Mutating a nanobody against TeaD

The target is TeaD, a TRAP-T-associated universal stress protein from Burkholderiales.

Target sequence: MYHRILVPIDGSPTSLRGLDEAIRLAGLMGSVLRLIHVVDELKYVTGFESLSSPDLLPLMEEAGEQILQQGRERAERAGIRTETLLFTSLAGRLCDLVAEQANAWNADLIVIGTHGRRGVGRVLLGSGAEQILRLAPVPVLLVRAPSGEEEAGVQARVDITTT

Starting nanobody, numbered sequentially along the chain: QLQLVESGGGLVQAGGSLRLSCTASGFTGLMGWFRQGPGKEREFVASIDVGSGKTYYADSVKGRFTISRDNAKNTLYLQMNSLKSEDTAVYYCATNTFFTKGVSPPDVYAYWGKGTRVTVSS

The two are predicted to dock like this:
């Protein structure tokens, strides 16, 4: 059913839960994964008080490659064919990249991790996940990571909607 | 909304030269040329990274083709010299809005032109 699964990752536990679910699905369906990560050049510059050192971007790119390599190793330990791509953005948004790559690569599913809710919080769909859903050209699977308070037995699930 | 328009294809004798152009509303990421010969898959020809200006070439065209960009005109060029019959193909301009390192396969590029035909006669 799902043959080409696109998985944005950022190295956080939340994104790794998304990856783990994508790996499980790929094992069941014989899917290939493409893992993507984006380095936001403007975000890093402003976070370092406008140090315009050209050396900062290569360091951030190297960290992104390590995130992707760790994700690749995780998938390959499970026997899943996996490709990785690191992107750099000057002013783009993750949701635009995800939509572009879903189309360019002919993905048929996007899997993303999202933060768990604290009770009835709107934060279930953070601004990034909401934007990805709004622009996605294919079904999106949202994988919830429990928050500390959600460990008290509160569980929510978002079903995959096909187009 | 990003539209790519190739031009400059045509018939040329072996050993000749041709310059392809690709005009877009804007280039913000990877920019590249690909080609598809008769009965073949689309293959990488050349690319240029808008940020660093670094260029990459397929081994089959290295030394003969030159990719370049005119920022003022939002135009990507492919200068093709010493053309050979195996260069006969439909040439495509391609781009996306984010950068990657190195050579990227066609399935990384989000936007494609309709192509321009190059025929090299012997």
């Amino acid at each position: 059913m799902y043959h080409r699964i696109l998985v944005p990752i950022d190295g956080s536990p939340t994104s790794l839960r998304g990856l783990d679910e994508a790996i499980r699905l790929a094992g069941l369906m014989g899917s290939v994964l493409r893992l993507i990560h984006v380095v936001d050049e403007l975000k890093y510059v402003t976070g370092f008080e406008s140090l315009s050192s050209p050396d900062l971007l290569p360091l951030m790119e190297e960290a992104g490659e390590q995130i992707l390599q760790q994700g690749r190793e995780r998938a390959e330990r499970a026997g899943i064919r996996t490709e990785t791509l690191l992107f750099t953005s000057l002013a783009g948004r993750l949701c635009d990249l995800v939509a572009e790559q879903a189309n360019a690569w002919n993905a048929d599913l996007i899997v993303i991790g999202t933060h768990g809710r604290r009770g009835v919080g709107r934060v279930l769909l953070g601004s990034g996940a909401e934007q990805i859903l709004r622009l996605a050209p294919v079904p999106v699977l949202l994988v919830r990571a429990p928050s500390g308070e959600e460990e008290a037995g509160v569980q929510a699930r978002v079903d995959i909607t096909t187009t | 909304q990003l539209q790519l328009v190739e031009s400059g294809g045509g018939l040329v004798q072996a050993g000749g030269s041709l310059r392809l152009s690709c005009t877009a509303s804007g280039f913000t990421g990877l920019m590249g040329w690909f080609r598809q010969g008769p009965g073949k898959e689309r293959e990488f020809v050349a690319s240029i990274d808008v940020g660093s200006g670094k260029t990459y070439y397929a081994d089959s065209v290295k030394g003969r083709f030159t990719i370049s960009r005119d920022n003022a005109k939002n135009t990507l060029y492919l200068q093709m010299n010493s053309l050979k019959s195996e260069d006969t193909a439909v040439y495509y301009c391609a781009t996306n809005t984010f950068f990657t390192k190195g050579v990227s396969p066609p399935d990384v590029y989000a936007y494609w032109g309709k192509g321009t035909r190059v025929t090299v006669s012997s």

Every structure and outcome here is computed by a structure prediction model, and none is measured in an assay.

The binder's Phe99 lies against the target's Thr88 and Leu90, sharing a backbone hydrogen bond with Thr88, and its Lys101 forms a salt bridge with target Glu61. Does mutating Phe99 to Leu and Lys101 to Tyr strengthen or weaken the complex? It weakens the predicted complex greatly. The model can no longer place the binder reliably, so we cannot tell which mutation is responsible, and we keep the starting design as the parent sequence.

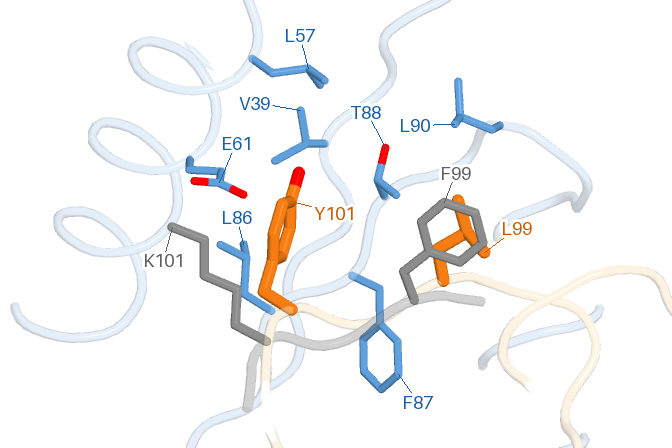
Phe99 to Leu and Lys101 to Tyr, with old side chains gray, new ones orange, and target residues including Glu61, Thr88 and Leu90 blue. Here and below, any dashes link polar atoms that lie close in one sampled model; the text follows the consensus of the predictions, so the two can differ.

Binder Thr97 rests on target Glu100 and hydrogen-bonds to it, while binder Tyr109 only grazes target Ala104. Would you expect Thr97 to Ser and Tyr109 to Phe to loosen the binder's hold? Yes, the modelled hold loosens sharply, and no convincing arrangement remains. Only a methyl and a hydroxyl are removed, and the contacts do not explain so large an effect.

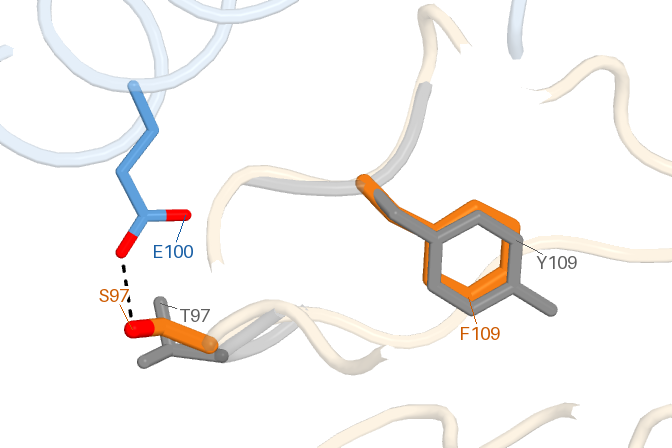
Thr97 to Ser and Tyr109 to Phe, with target Glu100.

Binder Phe98 nestles between strands and a helix of the target, among Val38, Phe87, Ser89, Gly92, Asp96, Leu97 and Glu100. Binder Val108 touches target Leu85 and Phe87, and its backbone hydrogen-bonds to Gln101. Is binding lost with Phe98 to Pro and Val108 to Gln? Yes, predicted binding declines steeply, leaving the binder's position uncertain. Proline probably cannot fill the aromatic ring's space, and polar glutamine may suit the greasy strand surface poorly.

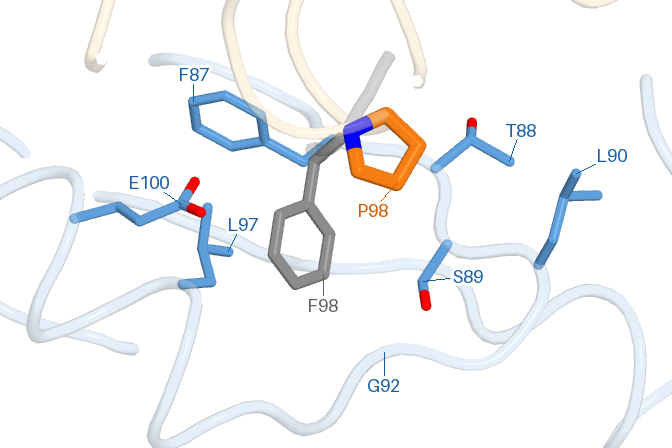
Phe98 to Pro, overlaid on the parent's pose, with target Phe87, Ser89, Leu97 and Glu100.

Suppose both replacements stay hydrophobic. With binder Phe98 in that hollow and Phe99 against target Thr88 and Leu90, do Phe98 to Ile and Phe99 to Val strengthen or weaken the complex? The computed complex is far weaker and has no dependable geometry. Hydrophobicity alone seems insufficient, perhaps because these branched side chains lack the reach and flat face of a ring.

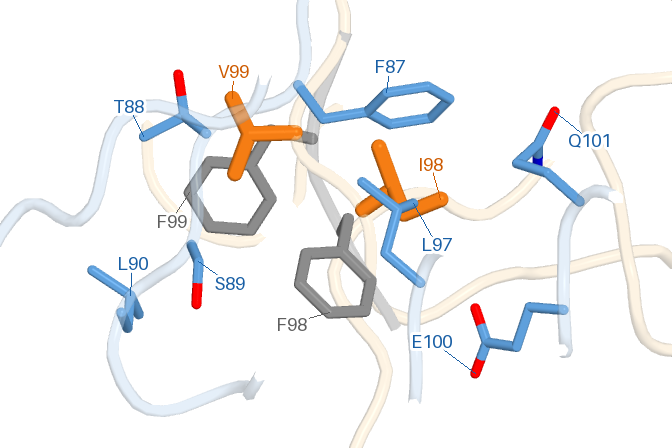
Phe98 to Ile and Phe99 to Val, overlaid on the parent's pose, with target Phe87, Thr88, Leu90 and Leu97.

Return to binder Thr97, on target Glu100, and binder Val108, on target Leu85 and Phe87. Would you expect Thr97 to Glu and Val108 to Trp to loosen the hold? Yes, the predicted hold is much looser, and the model finds no clear fit. The new carboxylate may repel Glu100, and tryptophan may be too bulky for valine's place.

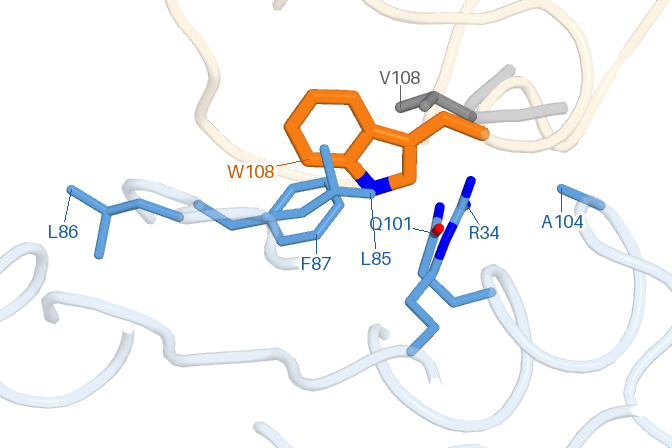
Val108 to Trp, overlaid on the parent's pose, with target Leu85, Phe87 and Gln101.

Binder Gly29 has no lasting contact with the target, while Thr97 has its hydrogen bond to target Glu100. Is binding lost with Gly29 to Arg and Thr97 to Arg? No, predicted binding improves, and both mutations enter the parent sequence. Arg29 forms a salt bridge with target Glu41, and Arg97 forms one with Glu100. Binder Thr100 gains a hydrogen bond to the backbone of target Leu86, although Phe99 stops leaning on target Thr88 and binder Lys101 loses its bridge to Glu61. Matching acidic target residues with positive charges is the likely benefit, but we cannot credit either arginine alone.

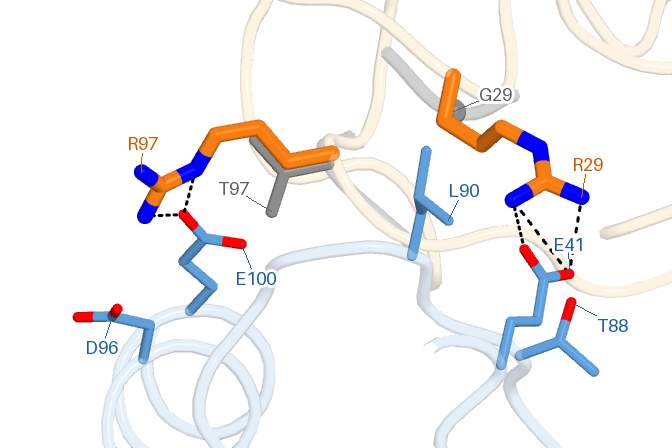
Gly29 to Arg and Thr97 to Arg, with target Glu41, Asp96 and Glu100.

Binder Gly51 makes no consistent target contact, and binder Asn96 just brushes target Phe87 and Gln101. Do Gly51 to Ala and Asn96 to Leu strengthen or weaken the complex? They strengthen it in the model, and both are carried forward. Leu96 settles against target Phe87 and Glu100, and binder Arg97 and Phe98 now press on Glu100 too. A nonpolar side chain plausibly covers Phe87 better than an amide does. Ala51 still has no regular partner, though it could act indirectly.

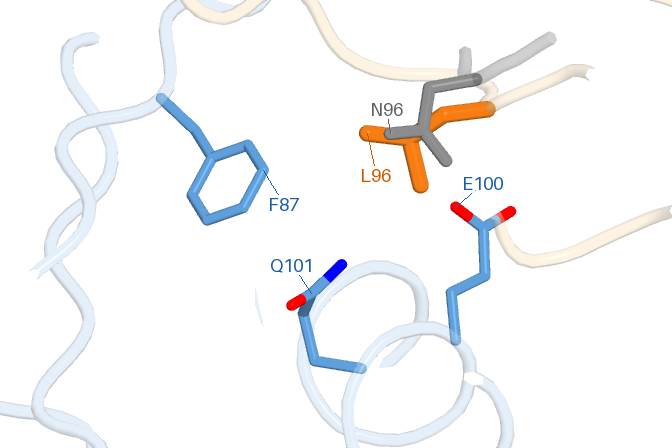
Asn96 to Leu, with target Phe87, Glu100 and Gln101.

In this parent sequence, binder Asp107 forms salt bridges with target Arg4 and Arg34, makes a backbone hydrogen bond to Arg34, and touches Trp105. Binder Phe98 fills its hollow, now reaching target Arg93 as well. Would you expect Phe98 to Ser and Asp107 to Pro to loosen the hold? Yes, the computed hold loosens drastically. There is no trustworthy structure to inspect, but removing both a large ring and a paired charge probably takes away two anchors.

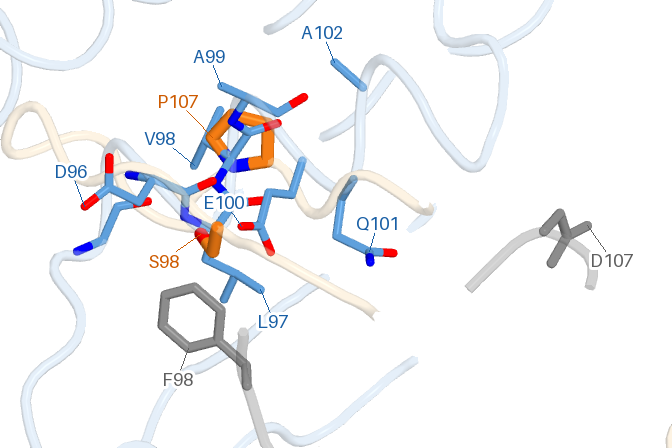
Phe98 to Ser and Asp107 to Pro, overlaid on the parent's pose, with target Asp96, Leu97 and Glu100.

Binder Phe99 keeps its backbone bond to target Thr88, and binder Ala110 sits against target Glu100. Is binding lost with Phe99 to Tyr and Ala110 to Asn? Yes, predicted binding falls a long way, and the binder has no settled placement. Both mutations add polar groups that may be costly to bury, though the contacts cannot confirm this.

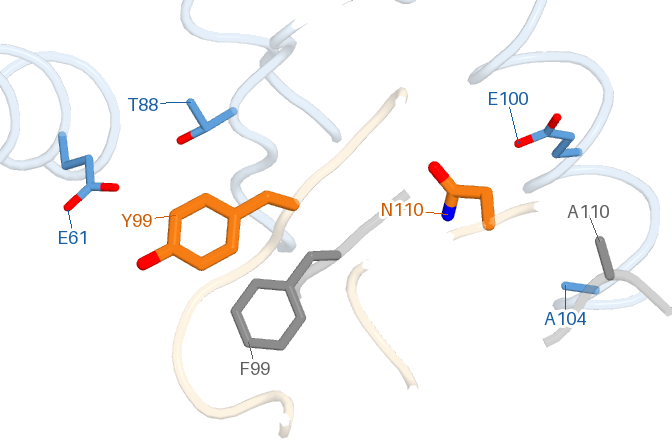
Phe99 to Tyr and Ala110 to Asn, with target Glu61, Thr88, Glu100 and Ala104.

Consider again binder Phe98, in the hollow by target Phe87 and Leu97, and Phe99, bonded to target Thr88. Do Phe98 to Tyr and Phe99 to Val strengthen or weaken the complex? They weaken the modelled complex, so the parent sequence stands. Val99 keeps the backbone bond and touches Thr88. Tyr98 hydrogen-bonds to the backbone of target Arg93 and Leu97 but gives up Val38, Asp96 and Glu100. Binder Leu96 and Arg97 also lose their packing against Glu100, and Arg97 its bridge to Asp96. Accommodating the hydroxyl may shift the loop, costing more than the new bonds repay.

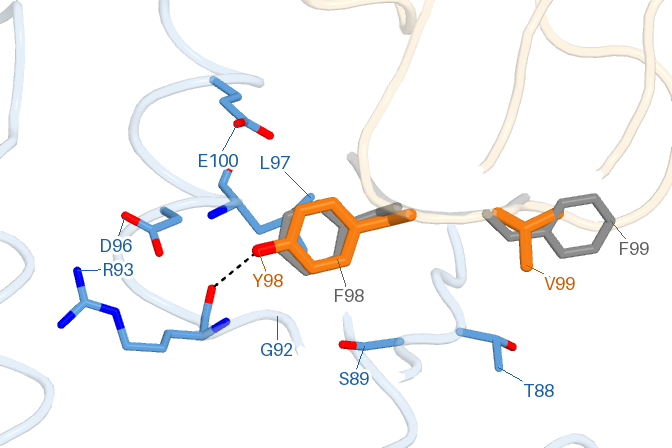
Phe98 to Tyr and Phe99 to Val, with target Thr88, Arg93, Asp96 and Leu97.

Binder Arg97 pairs with both Asp96 and Glu100 on the target helix, while Phe99 holds the strand at target Thr88. Would you expect Arg97 to Tyr and Phe99 to Tyr to loosen the hold? Yes, it is predicted to loosen severely, with no credible docking. Losing the charge may contribute, but Tyr99 has now appeared in two large declines and is also suspect.

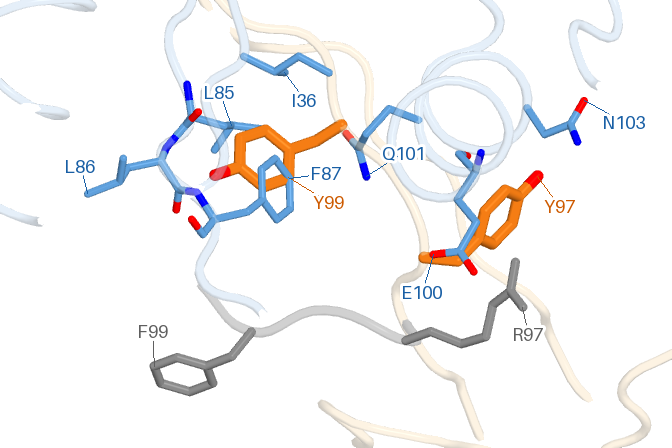
Arg97 to Tyr and Phe99 to Tyr, overlaid on the parent's pose, with target Phe87, Glu100 and Gln101.

Take binder Phe98 in its hollow together with binder Asp107, which pairs with target Arg4 and Arg34. Is binding lost with Phe98 to Tyr and Asp107 to Trp? Yes, computed binding drops heavily. Tyr98 repeats its earlier gains and losses. Trp107 lies against target Arg34, Leu85 and Trp105, but the salt bridges and backbone bond are gone. This step fares worse than Tyr98 with Val99, which suggests that bulk cannot replace the negative charge at 107.

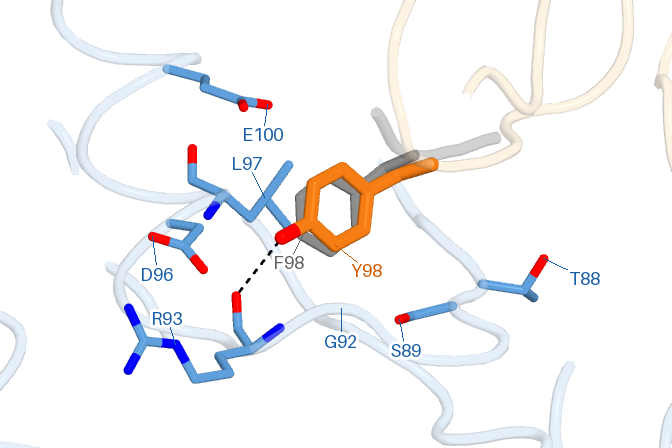
Phe98 to Tyr, with target Ser89, Gly92, Arg93 and Leu97.

Binder Arg97 bridges to target Asp96 and Glu100, and binder Val108 covers target Leu85 and Phe87. Do Arg97 to His and Val108 to Trp strengthen or weaken the complex? The predicted complex is much weaker, and its arrangement is unresolved. Histidine, shorter and mostly neutral, probably cannot keep those bridges, and tryptophan may again crowd position 108.

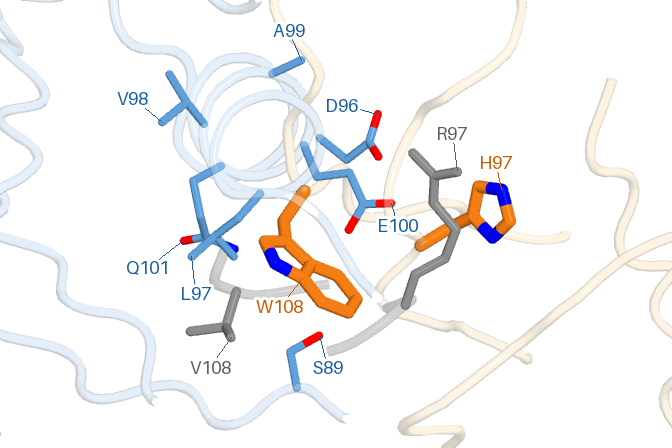
Arg97 to His and Val108 to Trp, overlaid on the parent's pose, with target Asp96, Glu100 and Gln101.

Besides making its salt bridges, binder Arg97 lies along target Glu100, which binder Ala110 also touches. Would you expect Arg97 to Leu and Ala110 to Pro to loosen the hold? No, the modelled hold is about the same, and the parent sequence is retained. The new leucine touches Glu100 without any charge pairing, Pro110 meets target Glu100 and Ala104, and binder Leu96 slips off Glu100. Either the bridges are dispensable when packing remains, or proline offsets their loss.

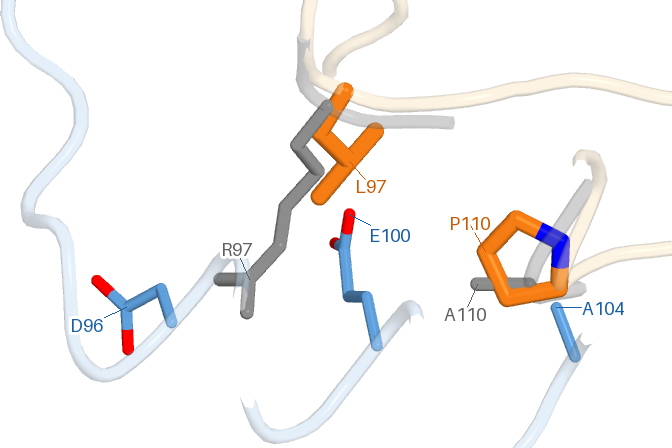
Arg97 to Leu and Ala110 to Pro, with target Asp96, Glu100 and Ala104.

Binder Asp49 has no stable target contact, and Ala110 touches only target Glu100. Is binding lost with Asp49 to Asn and Ala110 to Pro? No, binding is predicted to improve, and both mutations join the parent sequence. Pro110 again adds target Ala104, while Asn49 finds no steady partner. Binder Arg29 trades its bridge to target Glu41 for packing against Leu90 and a hydrogen bond to that residue's backbone, and Phe99 leans on target Thr88 again. Binder Leu96 loses target Glu100, and Arg97 its bridge to Asp96. Proline may fit the target helix better and stiffen the binder's loop, though an indirect effect of Asn49 remains possible.

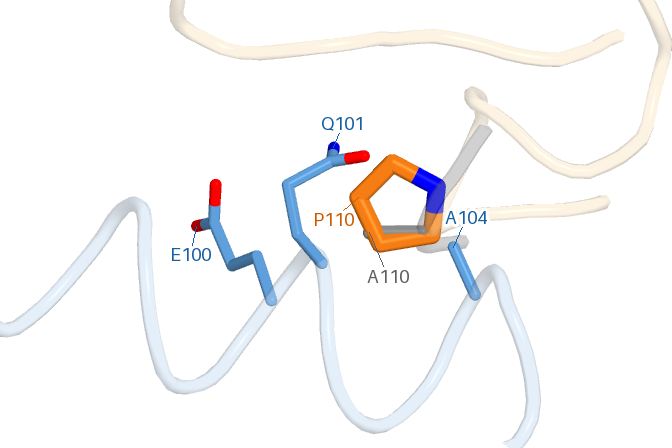
Ala110 to Pro, with target Glu100, Gln101 and Ala104.

Binder Phe99 now both touches and bonds to target Thr88, while binder Tyr109 merely skims target Ala104. Do Phe99 to Asn and Tyr109 to Ile strengthen or weaken the complex? They weaken the computed complex greatly, leaving no well-defined binding mode. Asparagine may pack poorly here, or Tyr109 may support the loop's shape in a way that target contacts do not reveal.

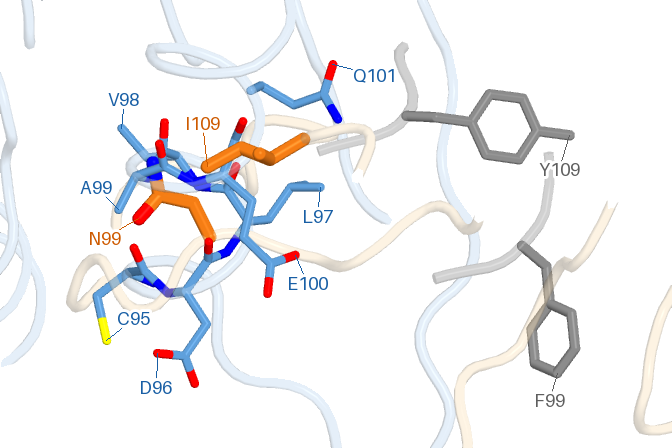
Phe99 to Asn and Tyr109 to Ile, overlaid on the parent's pose, with target Asp96, Leu97 and Glu100.

The best design overall therefore carries Gly29 to Arg, Asp49 to Asn, Gly51 to Ala, Asn96 to Leu, Thr97 to Arg and Ala110 to Pro. It is predicted to bind far better than the starting nanobody, with a confidently modelled interface.

Final sequence: QLQLVESGGGLVQAGGSLRLSCTASGFTRLMGWFRQGPGKEREFVASINVASGKTYYADSVKGRFTISRDNAKNTLYLQMNSLKSEDTAVYYCATLRFFTKGVSPPDVYPYWGKGTRVTVSS

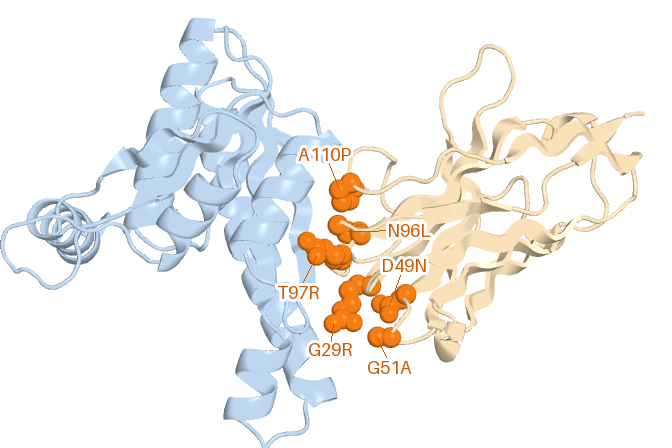
The whole final complex, with the target pale blue, the binder pale orange, and side chains that differ from the start as orange spheres.

So what does TeaD want from a binder? The predictions favor a nonpolar center over the target's Leu85, Phe87 and Leu97, supplied by phenylalanine at binder position 98, leucine at 96 and a compact valine at 108, with binder Thr100 alongside. They favor keeping binder Phe99, whose backbone pairs with target Thr88, and aspartate at 107 facing target Arg34. Around target Glu100, they favor the binder's Arg97, Pro110 and hydrogen-bonding Tyr111, although leucine at 97 is tolerated together with Pro110. Arginine at binder position 29 can reach target Glu41 or Leu90.

Because mutations come in pairs throughout, the warnings are inferences. The predictions disfavor shrinking the ring at binder position 98 or adding a hydroxyl to it, adding polar groups at 99, placing an acid at 97, removing the acid at 107, and putting a bulky or polar side chain at 108. They also favor leaving Tyr109 alone, however little of the target it touches.